# Fitting an antibody to an acidic patch on a monooxygenase

How does a binder cover a surface where carboxylates lie beside aromatic rings and proline? Charged groups need polar partners to replace the water they lose, while rings need close nonpolar contact. This site on a bacterial antibiotic biosynthesis monooxygenase poses both problems to an antibody Fv. Every structure and binding outcome here is computed, not measured.

Target: MIARIWRGAVRAADADAYVAYIEETGLREYRDTPGNRGAWLLRRMAGDRCEIVTLSHWDSLDSIRAFAGDDVERAVYYPEDERFLIEHDDVVTHWEIFE

Starting Fv: VH: EVQLVQSGAEVKKPGSSVKVSCKASGYTFTFYYMHWVRQAPGQGLEWIGEIYPQYGETKYNQKFKDRATLTVDKSTSTAYMELSSLRSEDTAVYYCARGSANLVQKRLDVWGQGTLVTVSS VL: DIQMTQSPSSVSASVGDRVTITCKASQSSKYPVAWYQQKPGKSPKLLIYKYNVLGSGVPSRFSDSGSGTDFTLTISSLQPEDFATYFCQQADDNSWTFGGGTKVEIK

Computed backbone of the complex, before any changes:
Amino acid sequence: MIARIWRGAVRAADADAYVAYIEETGLREYRDTPGNRGAWLLRRMAGDRCEIVTLSHWDSLDSIRAFAGDDVERAVYYPEDERFLIEHDDVVTHWEIFE
Amino acid sequence: EVQLVQSGAEVKKPGSSVKVSCKASGYTFTFYYMHWVRQAPGQGLEWIGEIYPQYGETKYNQKFKDRATLTVDKSTSTAYMELSSLRSEDTAVYYCARGSANLVQKRLDVWGQGTLVTVSS
Amino acid sequence: DIQMTQSPSSVSASVGDRVTITCKASQSSKYPVAWYQQKPGKSPKLLIYKYNVLGSGVPSRFSDSGSGTDFTLTISSLQPEDFATYFCQQADDNSWTFGGGTKVEIK
Repeated sequence: MIARIWRGAVRAADADAYVAYIEETGLREYRDTPGNRGAWLLRRMAGDRCEIVTLSHWDSLDSIRAFAGDDVERAVYYPEDERFLIEHDDVVTHWEIFE
Repeated sequence: EVQLVQSGAEVKKPGSSVKVSCKASGYTFTFYYMHWVRQAPGQGLEWIGEIYPQYGETKYNQKFKDRATLTVDKSTSTAYMELSSLRSEDTAVYYCARGSANLVQKRLDVWGQGTLVTVSS
Repeated sequence: DIQMTQSPSSVSASVGDRVTITCKASQSSKYPVAWYQQKPGKSPKLLIYKYNVLGSGVPSRFSDSGSGTDFTLTISSLQPEDFATYFCQQADDNSWTFGGGTKVEIK
């Protein structure tokens, strides 16, 4: 089992709008991809910023390639991300899950 | 359930214009690209253009750039395709289709039922 | 603009046959190829896209392969409901292009 982790931040005022956007778009597309085992958006308010993490669980790197393409470490972006994100990971990390 | 429901068939004369509507339901209209594709009788599929409803930003197939206009009404979740200066070769079924939400996957995952436009004298 | 050359234009086949449809792009794209199925009188339906990601309700007998400019759709064991026309599709940043279609007919 593999975890995929991406980090970013938005302005605090945009936090609810960004969550709604990504819940319908990015997280739904994760969950609809064969081999996905779960997807979550985590947030933490920090003054005038909101820190964002997307966490997803996958059967394999091949399952992630069906979503992200051949370069699995590349972030998959959405049209509204340029408007919302004030910082973001360029490189998405993958972690082996031990149970 | 995601649905795209298009306006009914139209019969038009050469030189006139047609405006086809596509009402979206079951998803947030402003989060996804809307595309228009046509199919002449017995022929393949031809992309006309796309619109991003949130900002009204468009791209067009060069073939249609001067005659096609894509618009949206965000308040009714409805996309429109207008084609002007109609010719007999514009006789086709016109489809709206929803694009992927992301910038990487270029696919059309939901299609309207199609609108037959017949151009004859 | 990318042009897609699809072959064959038609194929006659029997239930249980393996059917292969090919598309050749005039140039490569960073975006994946998608395949659509269209039954007579119906709108196209997304069938499959890169890495064998099947559309909603699409059986596992459908698969795709290819890279660069050469792509194939394979139906491993043709069923009565698979008699339809199939289209490939590729895009770049500015345009979308479909293949000419392949009609799969009952023999």

Numbering is sequential along each chain. Binder residues carry a VH or VL label, and all others belong to the target. Each mutant is built from the current lead, initially the starting Fv.

## 1. VH p.Phe31Gly/p.Tyr52Thr

VH Phe31 in CDR-H1 rests against Tyr21, Glu24 and Thr25. VH Tyr52 in CDR-H2 covers Pro79 and Glu80, hydrogen-bonding to the latter. Is this mutant a poorer binder than the current lead?

Prediction: Yes, far poorer. No reliable complex emerges. Removing both rings probably strips away useful packing, though their contributions cannot be separated.

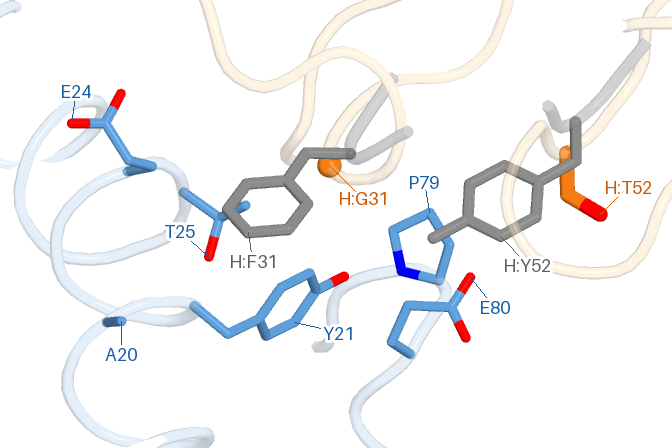
VH p.Phe31Gly/p.Tyr52Thr, with old side chains gray, new ones orange and target residues, including Tyr21, Glu24, Pro79 and Glu80, blue. Dashes in these pictures mark polar contacts in a single prediction; the description keeps to bonds found in a majority of the models.

## 2. VH p.Ala101Met/p.Gln105Val

In CDR-H3, VH Ala101 contacts Thr25 and Tyr78, and its backbone hydrogen-bonds to Glu29. VH Gln105 bonds to the Phe67 backbone. Would these mutations strengthen the grip?

Prediction: No, they weaken it. VH Met101 keeps the packing but loses the Glu29 bond, and VH Val105 only grazes the target. VH Asn102 picks up the Phe67 bond, while CDR-H1 loses bonds to Glu24, suggesting that the fit shifts.

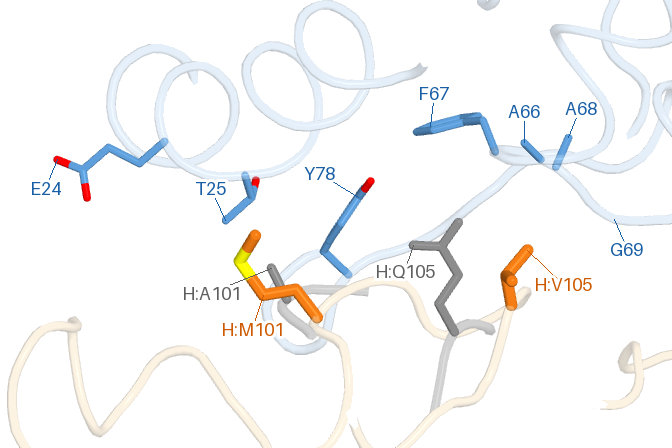
VH p.Ala101Met/p.Gln105Val near Thr25, Phe67 and Tyr78.

## 3. VH p.Tyr33Met/p.Asn102Arg

VH Tyr33 in CDR-H1 lies against Pro79. VH Asn102 in CDR-H3 hydrogen-bonds to Glu29 and contacts Val76 and Tyr78. How does this mutant stack up against the current lead?

Prediction: Far behind, with no dependable binding geometry. Arginine may be too large despite its complementary charge, or methionine may replace the ring poorly.

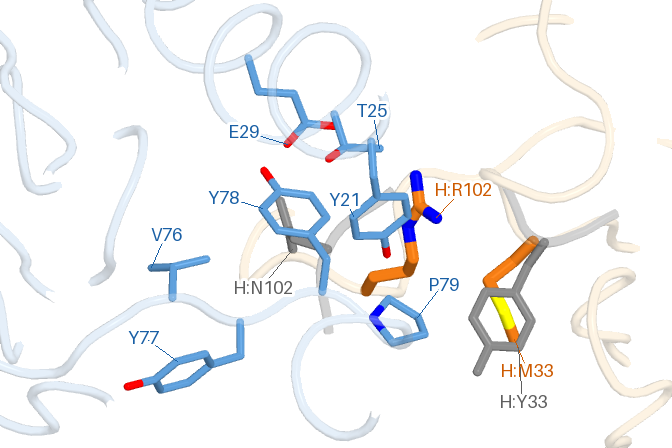
VH p.Tyr33Met/p.Asn102Arg near Glu29, Val76, Tyr78 and Pro79.

## 4. VH p.Tyr52Asp/VL p.Tyr51Phe

VH Tyr52 hydrogen-bonds to Glu80. VL Tyr51 in CDR-L2 bonds to Asp70 and also lies against Arg65, Ala66 and Gly69. Could these mutations weaken the interaction?

Prediction: Yes, severely, and the Fv cannot be placed reliably. Both mutations remove a hydroxyl that serves a carboxylate, and aspartate may also repel Glu80. Either could be responsible.

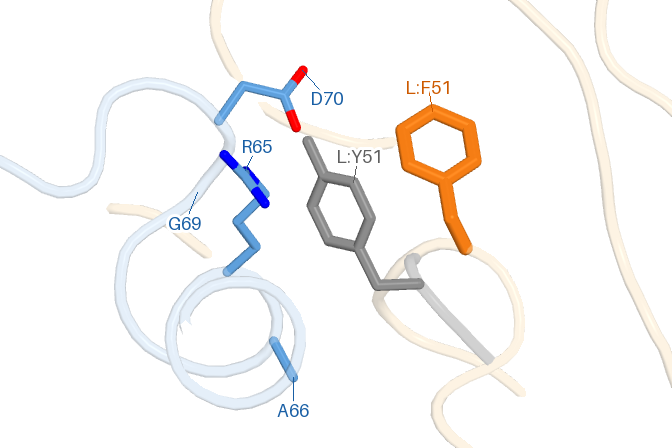
VL p.Tyr51Phe beside Arg65, Ala66, Gly69 and Asp70.

## 5. VH p.Gln54Arg/p.Leu103Phe

VH Gln54 in CDR-H2 skims Glu80 and Arg83. VH Leu103 in CDR-H3 lies along Tyr77, Tyr78 and Pro79, pairing backbones with Tyr77. What is the verdict?

Prediction: Strongly unfavourable, with no trustworthy docking. Phenylalanine might disturb the backbone pairing, or the new arginine might repel Arg83.

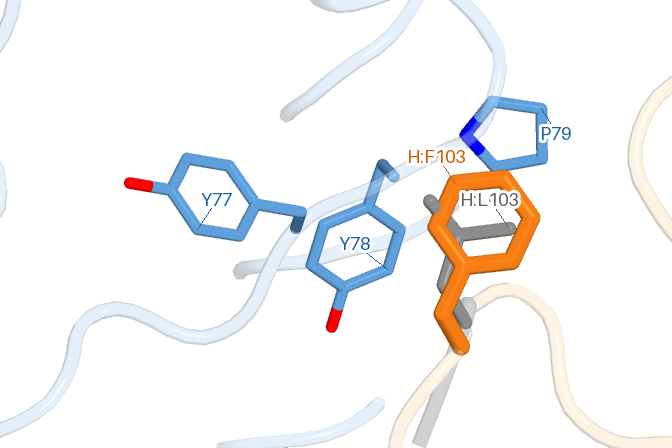
VH p.Leu103Phe beside Tyr77, Tyr78 and Pro79.

## 6. VH p.Tyr33Lys

VH Tyr33, which leans on Pro79, now changes alone. Where does this mutant land relative to the current lead?

Prediction: Far below it, without a credible complex. Aromatic faces suit proline rings, and a flexible, charged lysine probably cannot supply that fit.

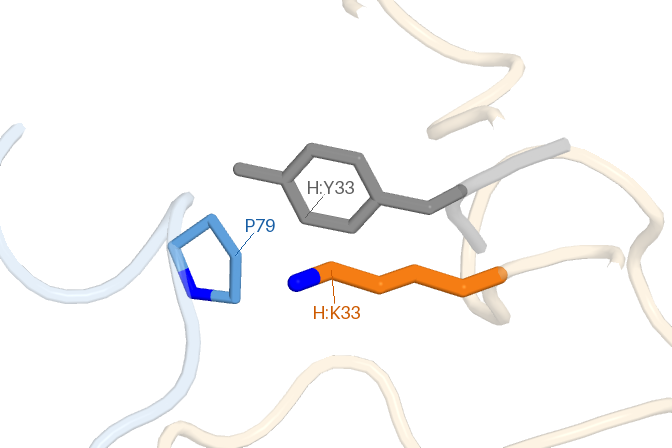
VH p.Tyr33Lys beside Pro79.

## 7. VH p.Gln54Tyr

VH Gln54 makes only glancing contact with Glu80 and Arg83. Does tyrosine here make a poorer binder?

Prediction: Yes, much poorer, and its placement is uncertain. The sparse original contacts do not explain so large a loss.

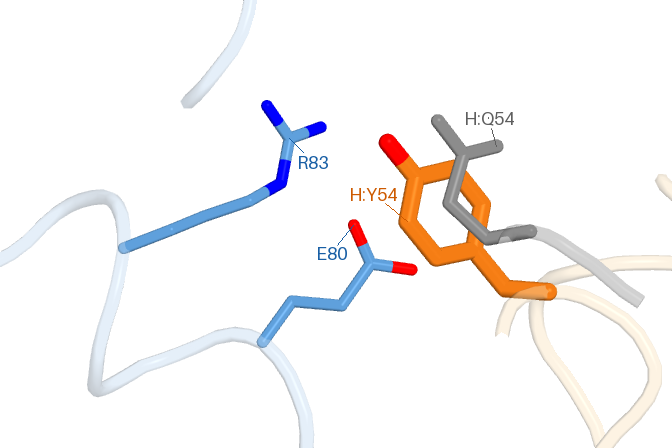
VH p.Gln54Tyr near Glu80 and Arg83.

## 8. VH p.Asn102Gly

Glycine removes the VH Asn102 side chain, which meets Glu29, Val76 and Tyr78. Would that strengthen the grip?

Prediction: No, binding stays roughly where it is, and the lead is unchanged. VH Gly102 hardly reaches the target, while VH Tyr55 gains contact with Arg83. The asparagine side chain appears dispensable here.

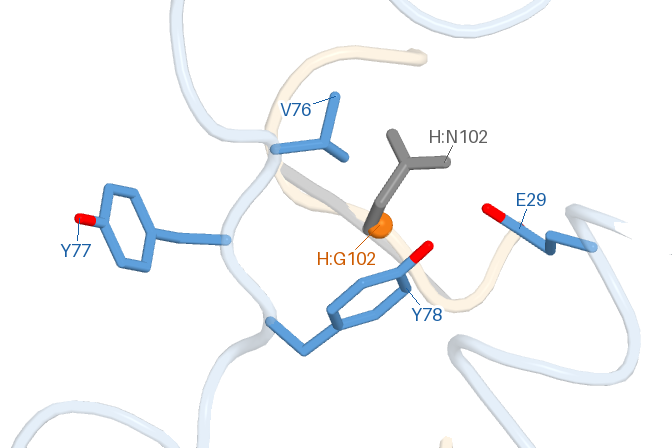
VH p.Asn102Gly near Glu29, Val76, Tyr77 and Tyr78.

## 9. VH p.Tyr32Phe

VH Tyr32 in CDR-H1 contacts Glu24 and Thr25 on a target helix and hydrogen-bonds to the Glu24 backbone. How does phenylalanine stack up?

Prediction: Ahead, and this mutant becomes the current lead. VH Phe32 retains only the packing against Glu24, and VL Tyr51 loses packing against Gly69 and Asp70. Lost contacts do not explain a gain, but perhaps the hydroxyl costs more to dehydrate than its bond repays.

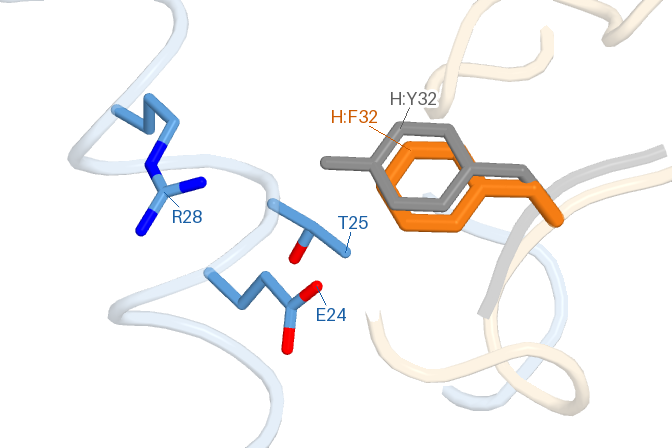
VH p.Tyr32Phe beside Glu24, Thr25 and Arg28.

## 10. VH p.Thr28Ser/p.Asn102Leu

VH Thr28 in CDR-H1 hydrogen-bonds to Glu24 through backbone and side chain, and VH Asn102 bonds to Glu29. Could this pair weaken the interaction?

Prediction: Yes, greatly, leaving no well-defined complex. Since glycine is tolerated at VH 102, a greasy leucine crowding Glu29 seems likelier than the missing bond to be the problem. Serine may also contribute.

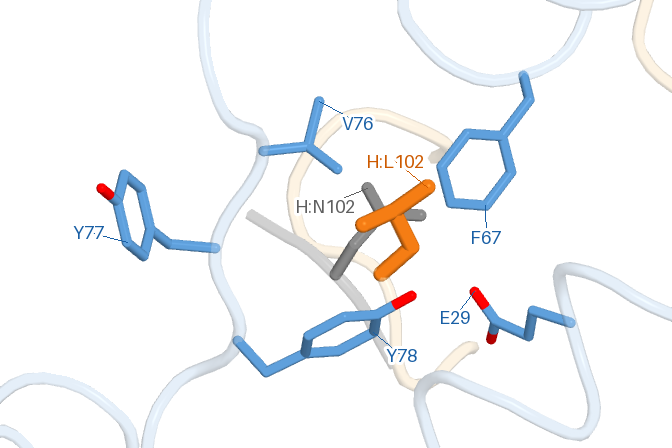
VH p.Asn102Leu near Glu29, Phe67, Val76 and Tyr78.

## 11. VH p.Ser100His/p.Asp109Leu

In CDR-H3, VH Ser100 just brushes Glu29, and VH Asp109 has no lasting target contact. What is the verdict?

Prediction: Favourable. Binding improves, and both mutations join the current lead. VH His100 settles against Glu29, while VH Leu109 still lacks a steady partner. VH Asn102 adds a backbone bond to Glu29, VH Phe32 reaches Thr25, and VH Val104 meets Val76. Fuller packing may help, as may shedding negative charge opposite an acidic site.

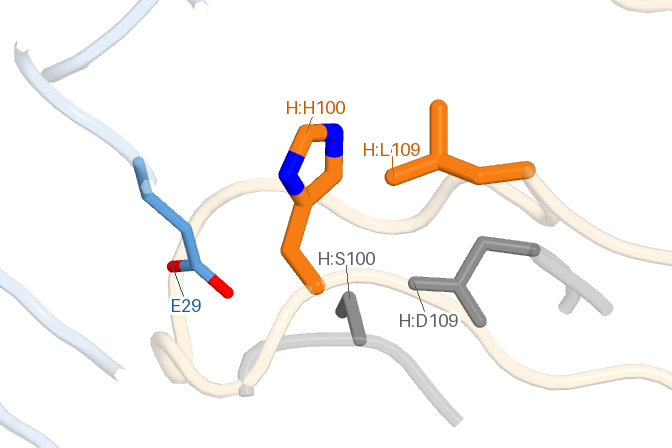
VH p.Ser100His/p.Asp109Leu, shown with Glu29.

## 12. VH p.Gln105Val

In the current lead, VH Gln105 hydrogen-bonds to the Ala66 backbone and contacts Phe67. Where does valine land?

Prediction: On par, so the lead keeps glutamine. Valine makes little contact, and VH Asn102 trades a Glu29 bond for one to the Phe67 backbone. This points to methionine as the liability in mutant 2, although the backgrounds differ.

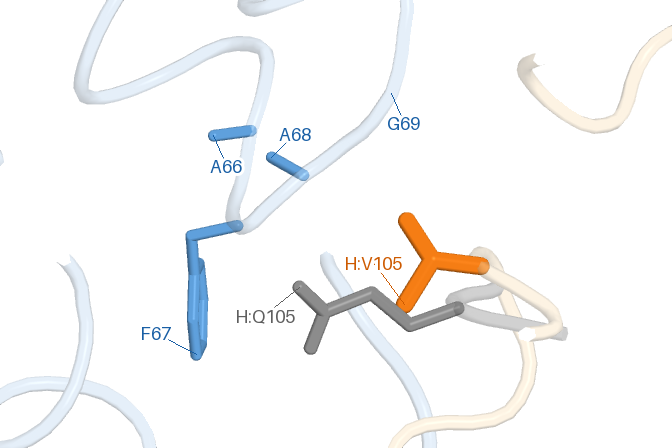
VH p.Gln105Val near Ala66, Phe67, Ala68 and Gly69.

## 13. VH p.Tyr33Phe/p.Ala101Val

VH Tyr33 meets Pro79, while VH Ala101 sits against Thr25 and Tyr78 and bonds to Glu29. Is this mutant a poorer binder?

Prediction: Yes, far poorer. Those contacts all survive, and VH Val101 even reaches Pro79, so they leave the loss unexplained. A branched side chain may strain the fit, or the missing hydroxyl may matter.

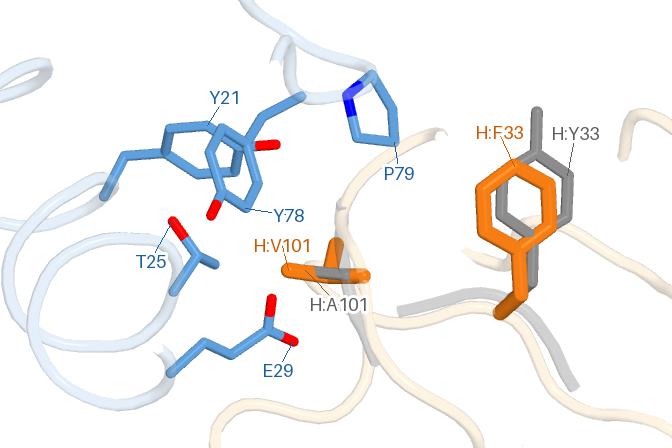
VH p.Tyr33Phe/p.Ala101Val near Thr25, Glu29, Tyr78 and Pro79.

## 14. VH p.Tyr52His

VH Tyr52 covers Pro79 and Glu80 and hydrogen-bonds to that carboxylate. Would histidine strengthen the grip?

Prediction: No, it weakens it sharply. VH His52 stays against Pro79 and bonds to its backbone, but both it and VH Tyr55 lose Glu80. New contacts, including VH Gln54 against Glu80, do not compensate. Tyrosine's reach probably matters, consistent with the shorter replacements in mutants 1 and 4.

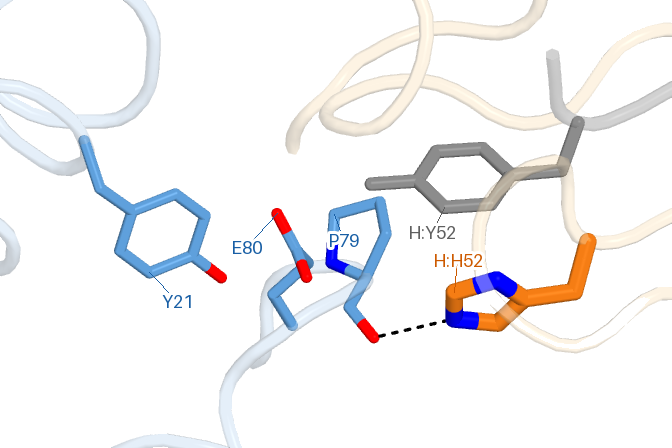
VH p.Tyr52His near Tyr21, Pro79 and Glu80.

## 15. VH p.Phe31Tyr/p.His100Arg

VH Phe31 lies against Tyr21, Glu24 and Thr25, and VH His100 against Glu29. How does this mutant stack up against the current lead?

Prediction: Ahead of it, and both mutations are kept. Each position retains its partners, VH Gln105 gains a bond to the Phe67 backbone, and VH Phe32 loses Thr25. Arginine may complement the acidic surface, although it forms no modelled salt bridge and tyrosine could equally contribute.

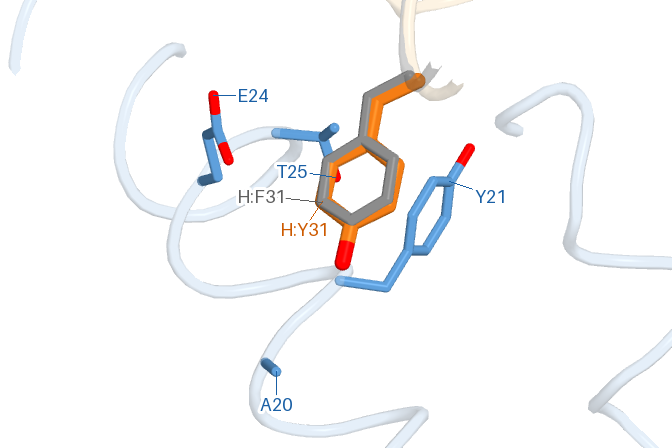
VH p.Phe31Tyr beside Ala20, Tyr21, Glu24 and Thr25.

## What this target wants

The best design is mutant 15, carrying VH p.Phe31Tyr/p.Tyr32Phe/p.Ser100Arg/p.Asp109Leu relative to the start. It is predicted to bind far better than the starting Fv, through a confidently modelled interface.

Final Fv: VH: EVQLVQSGAEVKKPGSSVKVSCKASGYTFTYFYMHWVRQAPGQGLEWIGEIYPQYGETKYNQKFKDRATLTVDKSTSTAYMELSSLRSEDTAVYYCARGRANLVQKRLLVWGQGTLVTVSS VL: DIQMTQSPSSVSASVGDRVTITCKASQSSKYPVAWYQQKPGKSPKLLIYKYNVLGSGVPSRFSDSGSGTDFTLTISSLQPEDFATYFCQQADDNSWTFGGGTKVEIK

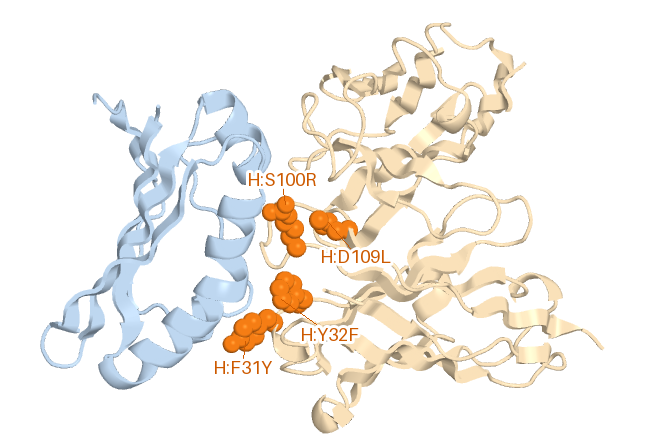
The final complex, with the target pale blue, the binder pale orange and side chains that differ from the start as orange spheres.

The predictions favor aromatic rings at VH 31 and 32 against the Glu24 helix, with phenylalanine preferred over tyrosine at VH 32. Around Pro79 and Glu80, they favor keeping VH Tyr33 for packing and VH Tyr52 and VH Tyr55 for hydrogen bonds. In CDR-H3, they favor a larger, basic side chain at VH 100 together with leucine at VH 109, a small VH Ala101, and asparagine or glycine at VH 102. VH 105 accepts glutamine or valine.

The modelled interface also relies on VH Thr28 at Glu24, VH Leu103 along Tyr77, and VL Lys50 and VL Tyr51, which meet Asp70 through a salt bridge and a hydrogen bond respectively. None of these is tested alone.

The predictions argue most directly against lysine at VH 33, histidine at VH 52 and tyrosine at VH 54. Extra bulk at VH 101 to 103 also looks costly, though that evidence comes only from paired mutations.